# Engineering a nanobody against a core-binding domain

The target was a core-binding (CB) domain-containing protein, and the sequence used may represent a single domain of it. The binding site combined a β-strand with neighbouring helices, whose surfaces offered both hydrophobic and charged side chains.

Target sequence: MGIRKRKLTESMKLIVACYSRDQWQQLLATADDSKDLESTWEEWRENVDMWIATLKSAGADITEVSIDVDDFIEYCRIHNLPNNAETRSEYVTRIIRESA

The binder was a nanobody (VHH) of 117 residues.

Starting sequence: EVQLVESGGGLVQPGGSLRLSCVGSGRTDIFDSYGWYRQAPGQEPEFLARIKGDGTTTYADSVKGRFTISRDLAKSTVYLQMDYLKPEDTAVYYCNALFRQITLHAWGQGTQVTVSS

Backbone model:
């Protein structure tokens, strides 16, 4: 009787990437997809707060992750990756899975 | 509540094919794109493919021409068709959904794909 199966029923990870005001402005200045992003930190902050509240009231289990944009830019440079949504998702996933 | 569940993984011989599915349930109407990633042990996660709401697709160079992402809106399902599989494709495959480009990331638990003779 070896180690039993890990409980994997908590399969979904719902992650909110969060940015400070300075981080958001740096992101807008450096991202390849910046025109698809909210133009002000205040607009972004209001939207994310509303969605966090909505999803939590619906029973979602949310993990909030603070993003350091300088660290993310260095990740892009080291790995020769574009500064876009795909790379940000990869970066966020790396943080979460390494911390597990 | 939002859930993404991957399925369709398994053992396949080199040169074979698999079709992965990612079924979304709950408030999946909020997401504006879906993607597939994979991670082998000791490796960094790797982006594979993404499909946006307008149907635009993007592929990593490593899988371009062999992998095809598609979706069935009526079934809230995203597919990854994988052809000409190689041992290097062995990994856990994850689907992901994004809202507001960078803010909300939803991930499934993953499905194992093993390519071996």
């Amino acid at each position: 009787m070896g180690i039993r199966k890990r409980k994997l029923t908590e399969s979904m990870k719902l992650i909110v990437a969060c940015y400070s005001r300075d981080q958001w402005q740096q992101l807008l200045a450096t991202a390849d997809d910046s025109k698809d992003l909210e133009s002000t930190w205040e607009e972004w902050r209001e939207n994310v707060d509303m969605w966090i509240a909505t999803l939590k009231s619906a029973g979602a289990d949310i993990t909030e992750v603070s993003i350091d944009v300088d660290d993310f830019i260095e990740y892009c440079r080291i790995h020769n990756l574009p500064n876009n949504a795909e790379t940000r998702s990869e970066y966020v996933t790396r943080i979460i899975r390494e911390s597990a | 509540e939002v859930q993404l569940v991957e399925s369709g993984g398994g053992l396949v011989q080199p040169g074979g094919s698999l079709r992965l599915s990612c079924v979304g349930s709950g408030r999946t109407d909020i997401f504006d794109s879906y993607g597939w990633y994979r991670q082998a042990p000791g490796q960094e996660p790797e982006f594979l493919a993404r499909i946006k709401g307008d149907g635009t697709t993007t592929y990593a160079d490593s899988v371009k021409g062999r992998f095809t992402i598609s979706r069935d809106l009526a079934k809230s399902t995203v597919y990854l068709q994988m052809d000409y599989l190689k041992p290097e494709d062995t990994a856990v495959y994850y689907c992901n959904a994004l809202f507001r480009q960078i803010t909300l990331h939803a991930w499934g638990q993953g499905t194992q794909v093993t390519v071996s003779s």

Residues are numbered sequentially along each chain, without an antibody numbering scheme. All structures and binding effects were computed, and none was measured. Each variant carried one mutation and was compared with the template, the best design up to that point.

In the starting model, CDR3 ran alongside the target strand, with binder T103 and H105 forming backbone hydrogen bonds to target A17 and I15. Binder I30, in CDR1, lay against target W51 and L55, while binder R50, in CDR2, formed a salt bridge with target E86.

## The CDR3 strand and the nearby acidic patch

The first mutation, H105T, greatly improved predicted affinity. Binder H105 had hydrogen-bonded to target S89 and rested against S89 and V92. Threonine gave up these contacts, kept the backbone bond to target I15 and settled against that residue. Its short, β-branched side chain favors an extended backbone, which may have suited the strand pairing.

The whole pose also shifted, so the gain need not have been local. Binder Y37 acquired a hydrogen bond to target E90, binder L98 met E86, and the R50 salt bridge to E86 was lost. H105T became the template.

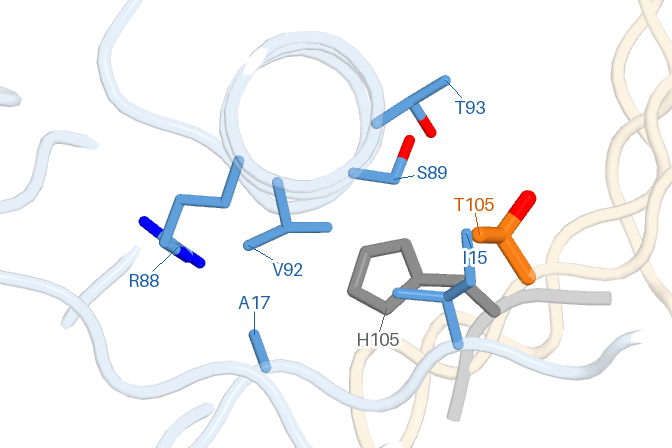
H105T is shown near target I15, S89 and V92, with the old side chain in gray, the new one in orange and target residues in blue. Dashes in these pictures mark polar contacts in a single prediction; the text counts only contacts that most of the models share.

With T103I, affinity was expected to fall sharply. In the shifted pose, binder T103 sat among target A17, R88 and S89. Isoleucine preserved the backbone bond to A17 and the contacts with A17 and R88, but no longer reached S89. Both side chains are β-branched, so the likelier problem was extra bulk or the loss of a hydroxyl in partly polar surroundings.

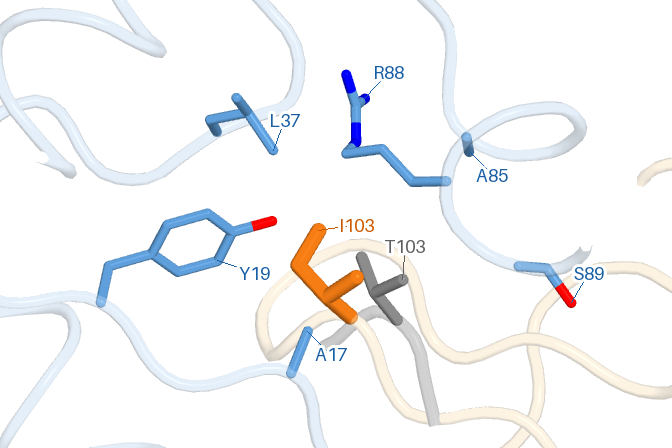
T103I is shown with target A17, R88 and S89.

The modelled grip of the R50I variant loosened greatly. Isoleucine still touched target E86, as the binder's arginine had, but the hydrogen bond between binder Y37 and target E90 disappeared. Although R50 formed no salt bridge in this template, its positive charge probably complemented the two glutamates in a way that a hydrocarbon side chain could not.

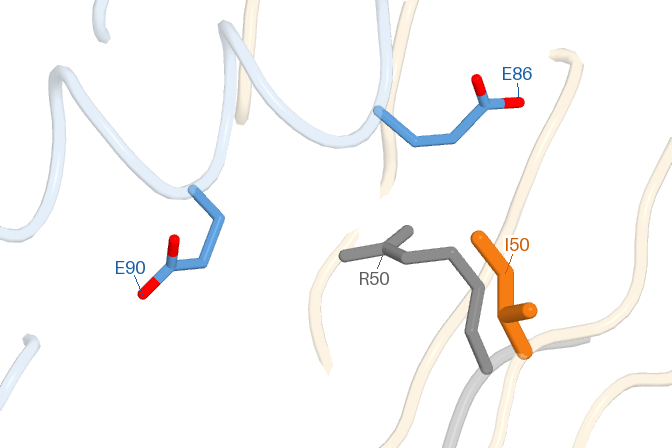
R50I is shown with target E86 and E90.

T103M gave a much looser predicted binder than the template. Methionine touched target A17 and R88 and extended to Y19, but threonine's contact with S89 and its backbone bond to A17 were both lost. The longer side chain apparently could not be housed without disturbing the strand pairing. The template kept T103.

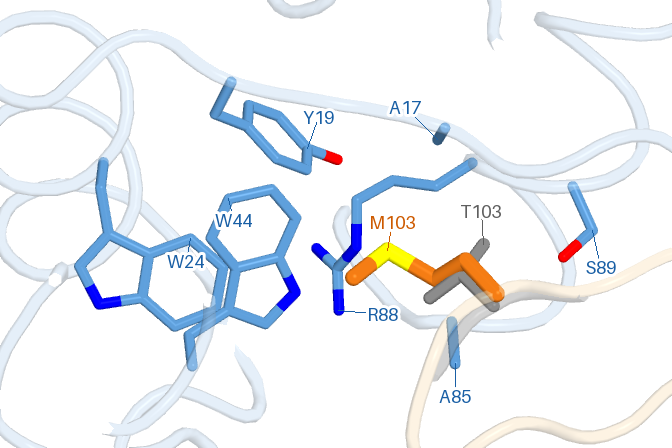
T103M is shown with target A17, Y19, R88 and S89.

## CDR1, CDR3 and the surface around target W51

Predicted affinity was compromised by I30L. Binder I30 had touched both target W51 and L55, whereas leucine reached only W51, and binder L104 took up a contact with L55. The two isomers are similarly hydrophobic, which suggested that shape or backbone preference made the difference.

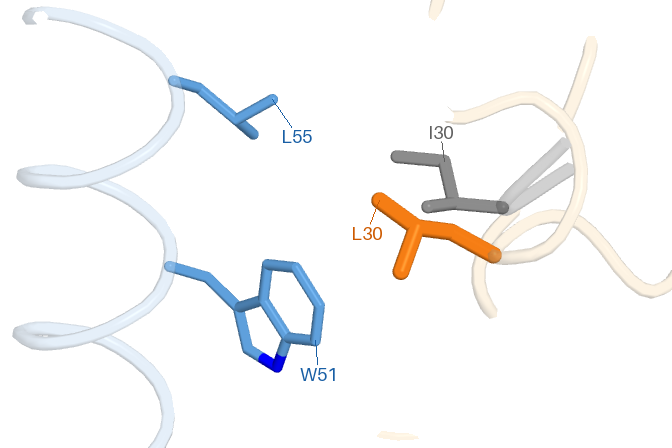
I30L is shown with target W51 and L55.

On introducing S33G, affinity was predicted to drop steeply. Binder S33 had only grazed target E86, yet the glycine variant could not be placed on the target with confidence. So marginal a contact hardly explained the effect. Glycine allows much more backbone freedom and may have unsettled CDR1.

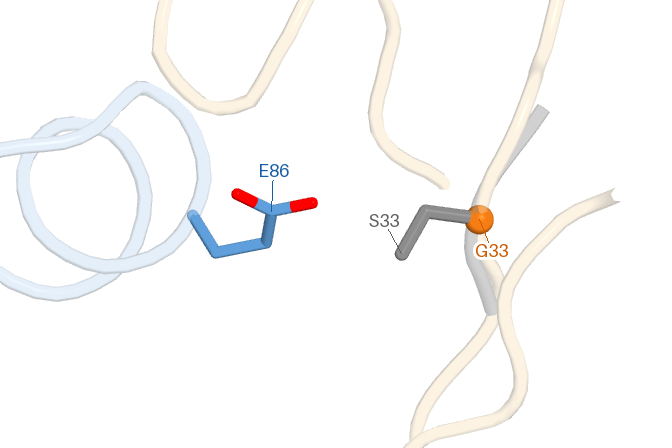
S33G is shown near target E86, with the variant laid onto the earlier design's pose.

The computed hold of the I102R variant was far weaker. In the template, binder I102 nestled against target V48 and W51, a hydrophobic surface well matched to isoleucine. Arginine yielded no reliable pose, so its contacts could not be assessed. The cost of bringing a long, charged side chain into this patch was a plausible cause.

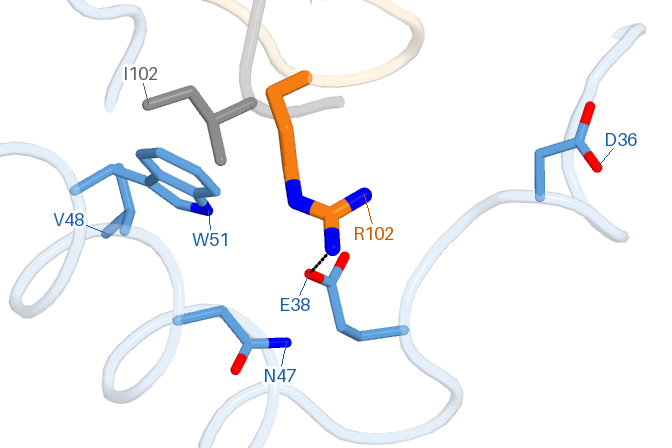
I102R is shown with target V48 and W51 and the nearby D36, E38 and N47.

## Side-chain shape along the strand and helices

T103S produced a weaker predicted binder, though the loss was smaller than with isoleucine or methionine. Serine only brushed target I15, V16, A17 and R88, and lacked threonine's backbone bond to A17 and its packing against S89. A hydroxyl alone was therefore insufficient. Taken together, the substitutions suggested that binder position 103 needed threonine's combination of small size, branching and polarity.

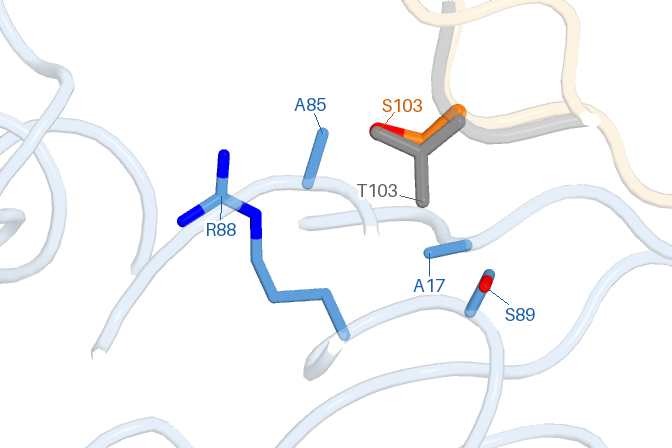
T103S is shown with target A17, R88 and S89.

For I30P, predicted affinity was essentially unaltered. Like leucine, proline kept the contact with target W51 and left L55 to binder L104. Meanwhile, L104 lost its contact with target V16, and binder T105 gained a hydrogen bond to target S89.

Since both replacements at position 30 gave up L55, that loss alone could not account for leucine's poorer result. Isoleucine and proline both restrict the backbone more than leucine does, which may have helped here. With no clear gain, the template retained I30.

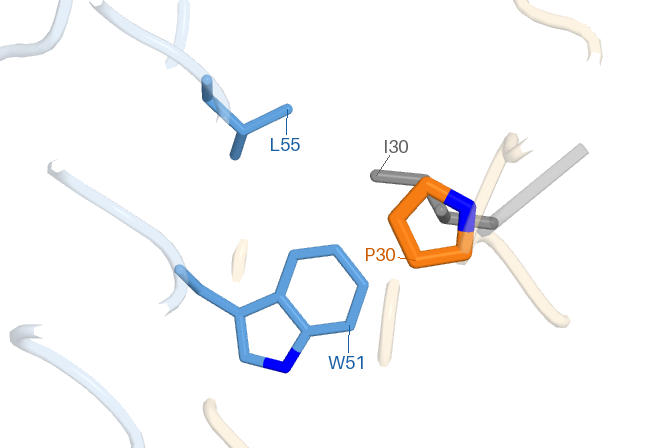
I30P is shown with target W51 and L55.

With T105W, affinity was expected to decrease. Tryptophan maintained the backbone bond to target I15, but its side chain leaned on S89 instead of I15, and the pose shifted. Binder F31 gained a contact with target L14. However, binder T103 parted from S89, and binder R100 lost both its contact with target A85 and its salt bridge to E86. The large indole ring probably forced a less favorable seating of CDR3.

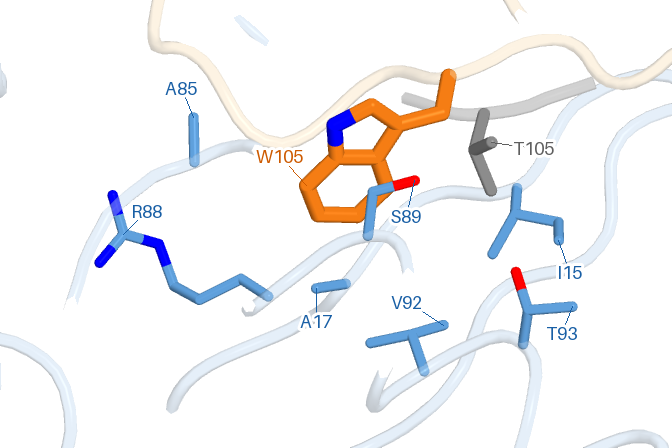
T105W is shown with target I15, A85, S89 and neighbouring residues.

The modelled grip of the Q101F variant also slackened. Binder Q101 had made only glancing contact with target N47 and W51. Phenylalanine did not stack on the tryptophan and instead skimmed the acidic target residues D36 and E38, which are poor partners for a hydrophobic group. The salt bridge from binder R100 to target E86 and the contact between binder L104 and target V16 were lost as well, suggesting a wider disturbance of the loop.

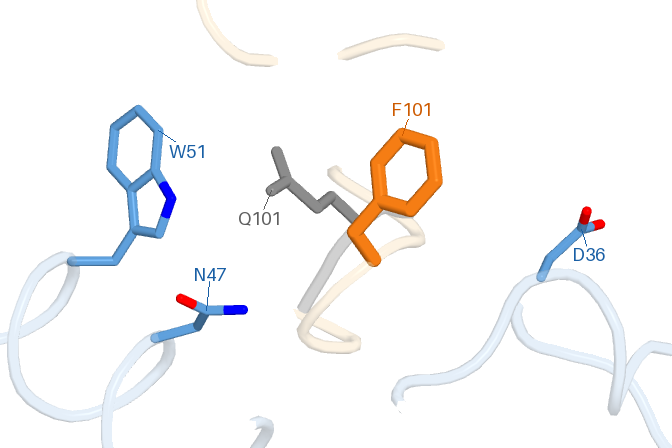
Q101F is shown with target D36, N47 and W51.

## CDR2 at target E86

K52Y gave a tighter predicted binder than the template. Binder K52 had formed a salt bridge with target E86, and tyrosine replaced it with a hydrogen bond and close packing against the same residue. An exposed salt bridge often contributes little because water competes for both charges. The more rigid tyrosine may have done better by covering the glutamate while still offering it a hydrogen-bond donor.

The gain came despite lost contacts between binder P45 and target R97 and between binder L104 and target V16. The salt bridge from binder R100 to E86 also went, showing that it was dispensable in this setting. K52Y joined H105T in the template.

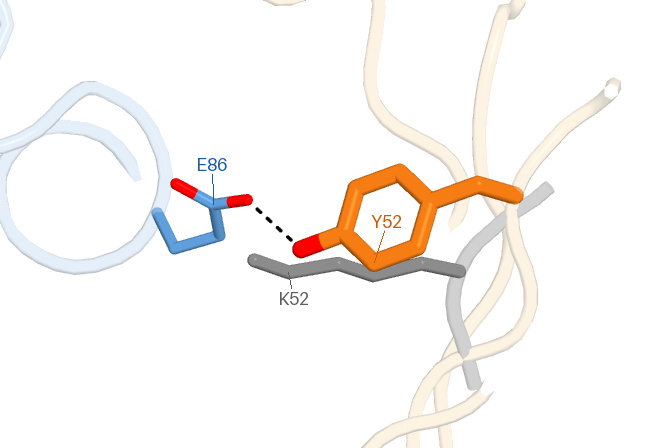
K52Y is shown with target E86.

## CDR1 at the margin of the interface

Predicted affinity was severely compromised by F31M. In this template, binder F31 rested on target L14, whereas methionine found no stable contact with the target. Binder T105 also lost its packing against target I15.

Gains elsewhere did not compensate, although binder E44 and R100 formed salt bridges with target R97 and E86, respectively, and binder L104 returned to target V16. The rigid aromatic ring may have supported the surrounding loops in addition to touching L14.

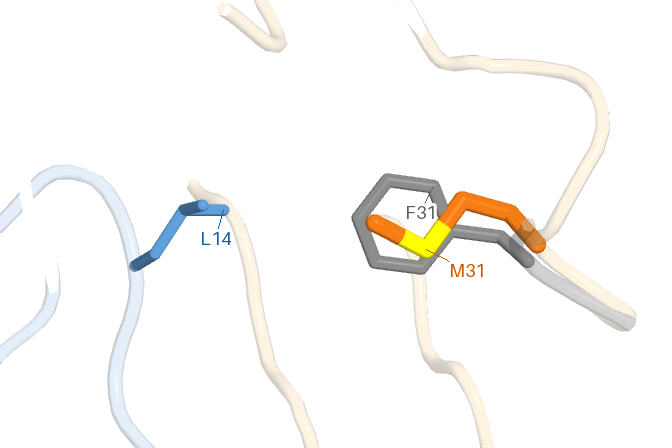
F31M is shown with target L14.

With Y34T, affinity was expected to stay about the same. Neither tyrosine nor threonine at this binder position made lasting contact with the target, consistent with its tolerance of a large change in size. Binder R100 gained a contact with target E86, and binder L104 with target L55, but these brought no clear benefit. The mutation was not carried forward.

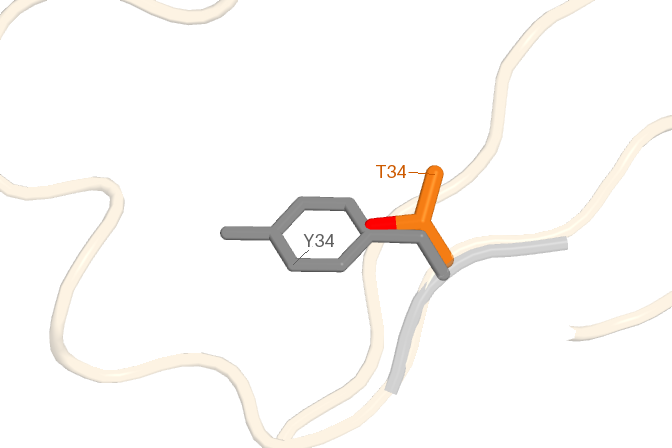
Y34T is shown, with no target residue close enough to be drawn.

The modelled grip of the S33V variant tightened. Neither serine nor valine touched the target consistently in this background, so the effect was probably indirect. Binder R50 gained a salt bridge to target E90, and binder L104 recovered its contact with target V16.

Valine restricts the backbone more than serine, and glycine less. The results at position 33 thus fitted the idea that a firmer CDR1 helped to position the residues that did touch the target. S33V was added to the template.

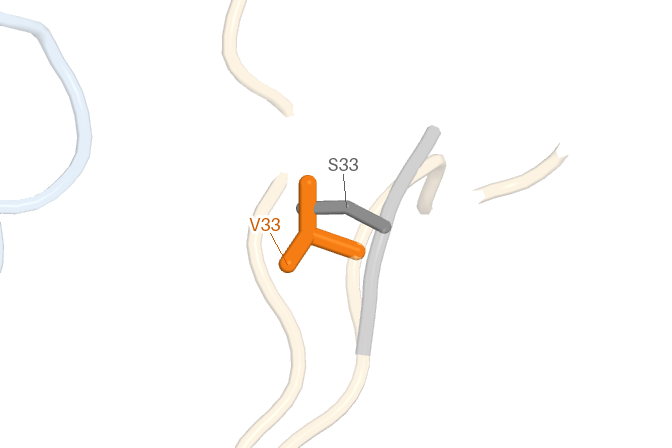
S33V is shown, with no target residue close enough to be drawn.

## CDR3 between target I15 and S89

T105R made a far looser predicted binder than the template. Binder T105 had fitted against both target I15 and S89. Arginine retained the backbone bond to I15 and the contact with S89, and added hydrogen bonds to S89 and the backbone of target E86, but it lost the packing against I15.

Histidine, tryptophan and arginine all lacked that packing, and each fared worse than threonine. A compact fit beside the strand therefore seemed to matter more than additional hydrogen bonds to the helix. The template kept T105.

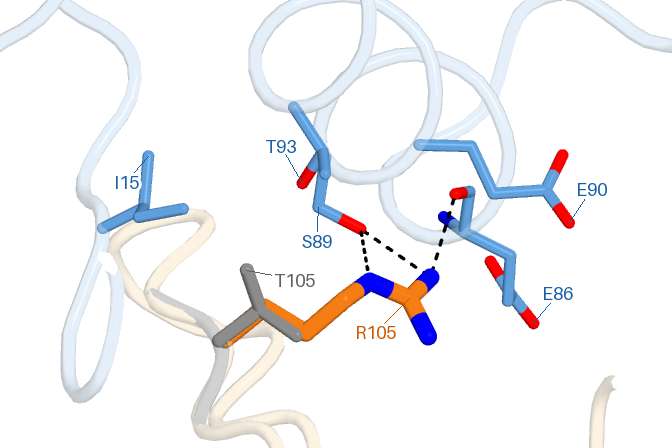
T105R is shown with target I15, E86, S89, E90 and T93.

## What the target asks of a binder

The best design combined H105T, K52Y and S33V. Its interface was modelled with confidence, and it was predicted to bind far better than the starting nanobody.

Final sequence: EVQLVESGGGLVQPGGSLRLSCVGSGRTDIFDVYGWYRQAPGQEPEFLARIYGDGTTTYADSVKGRFTISRDLAKSTVYLQMDYLKPEDTAVYYCNALFRQITLTAWGQGTQVTVSS

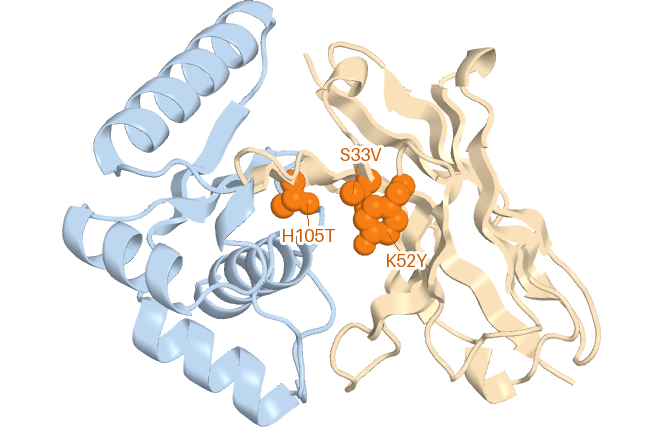
The final complex is shown with the target in pale blue, the binder in pale orange and the side chains that differ from the start as orange spheres.

The predictions favored a CDR3 that paired with the target strand at I15 and A17, with threonine at binder positions 103 and 105. Larger side chains were disfavored at both, as was the smaller serine at 103.

The hydrophobic surface formed by target L14, V16, V48, W51 and L55 was covered by binder I30, F99, I102 and L104, of which F99 and L104 were never varied. Isoleucine was preferred to arginine at 102, and isoleucine or proline to leucine at 30. At the acidic pair of target E86 and E90, the models favored a positive charge at binder position 50 and tyrosine at 52, with Y37 donating a hydrogen bond to E90.

Supporting positions mattered too: phenylalanine at binder position 31 and valine at 33 were favored, although neither was a steady contact in the final model. The predictions argued against methionine at 31, glycine at 33, isoleucine at 50 and phenylalanine at 101, and against trading a close fit along the strand for extra polar contacts.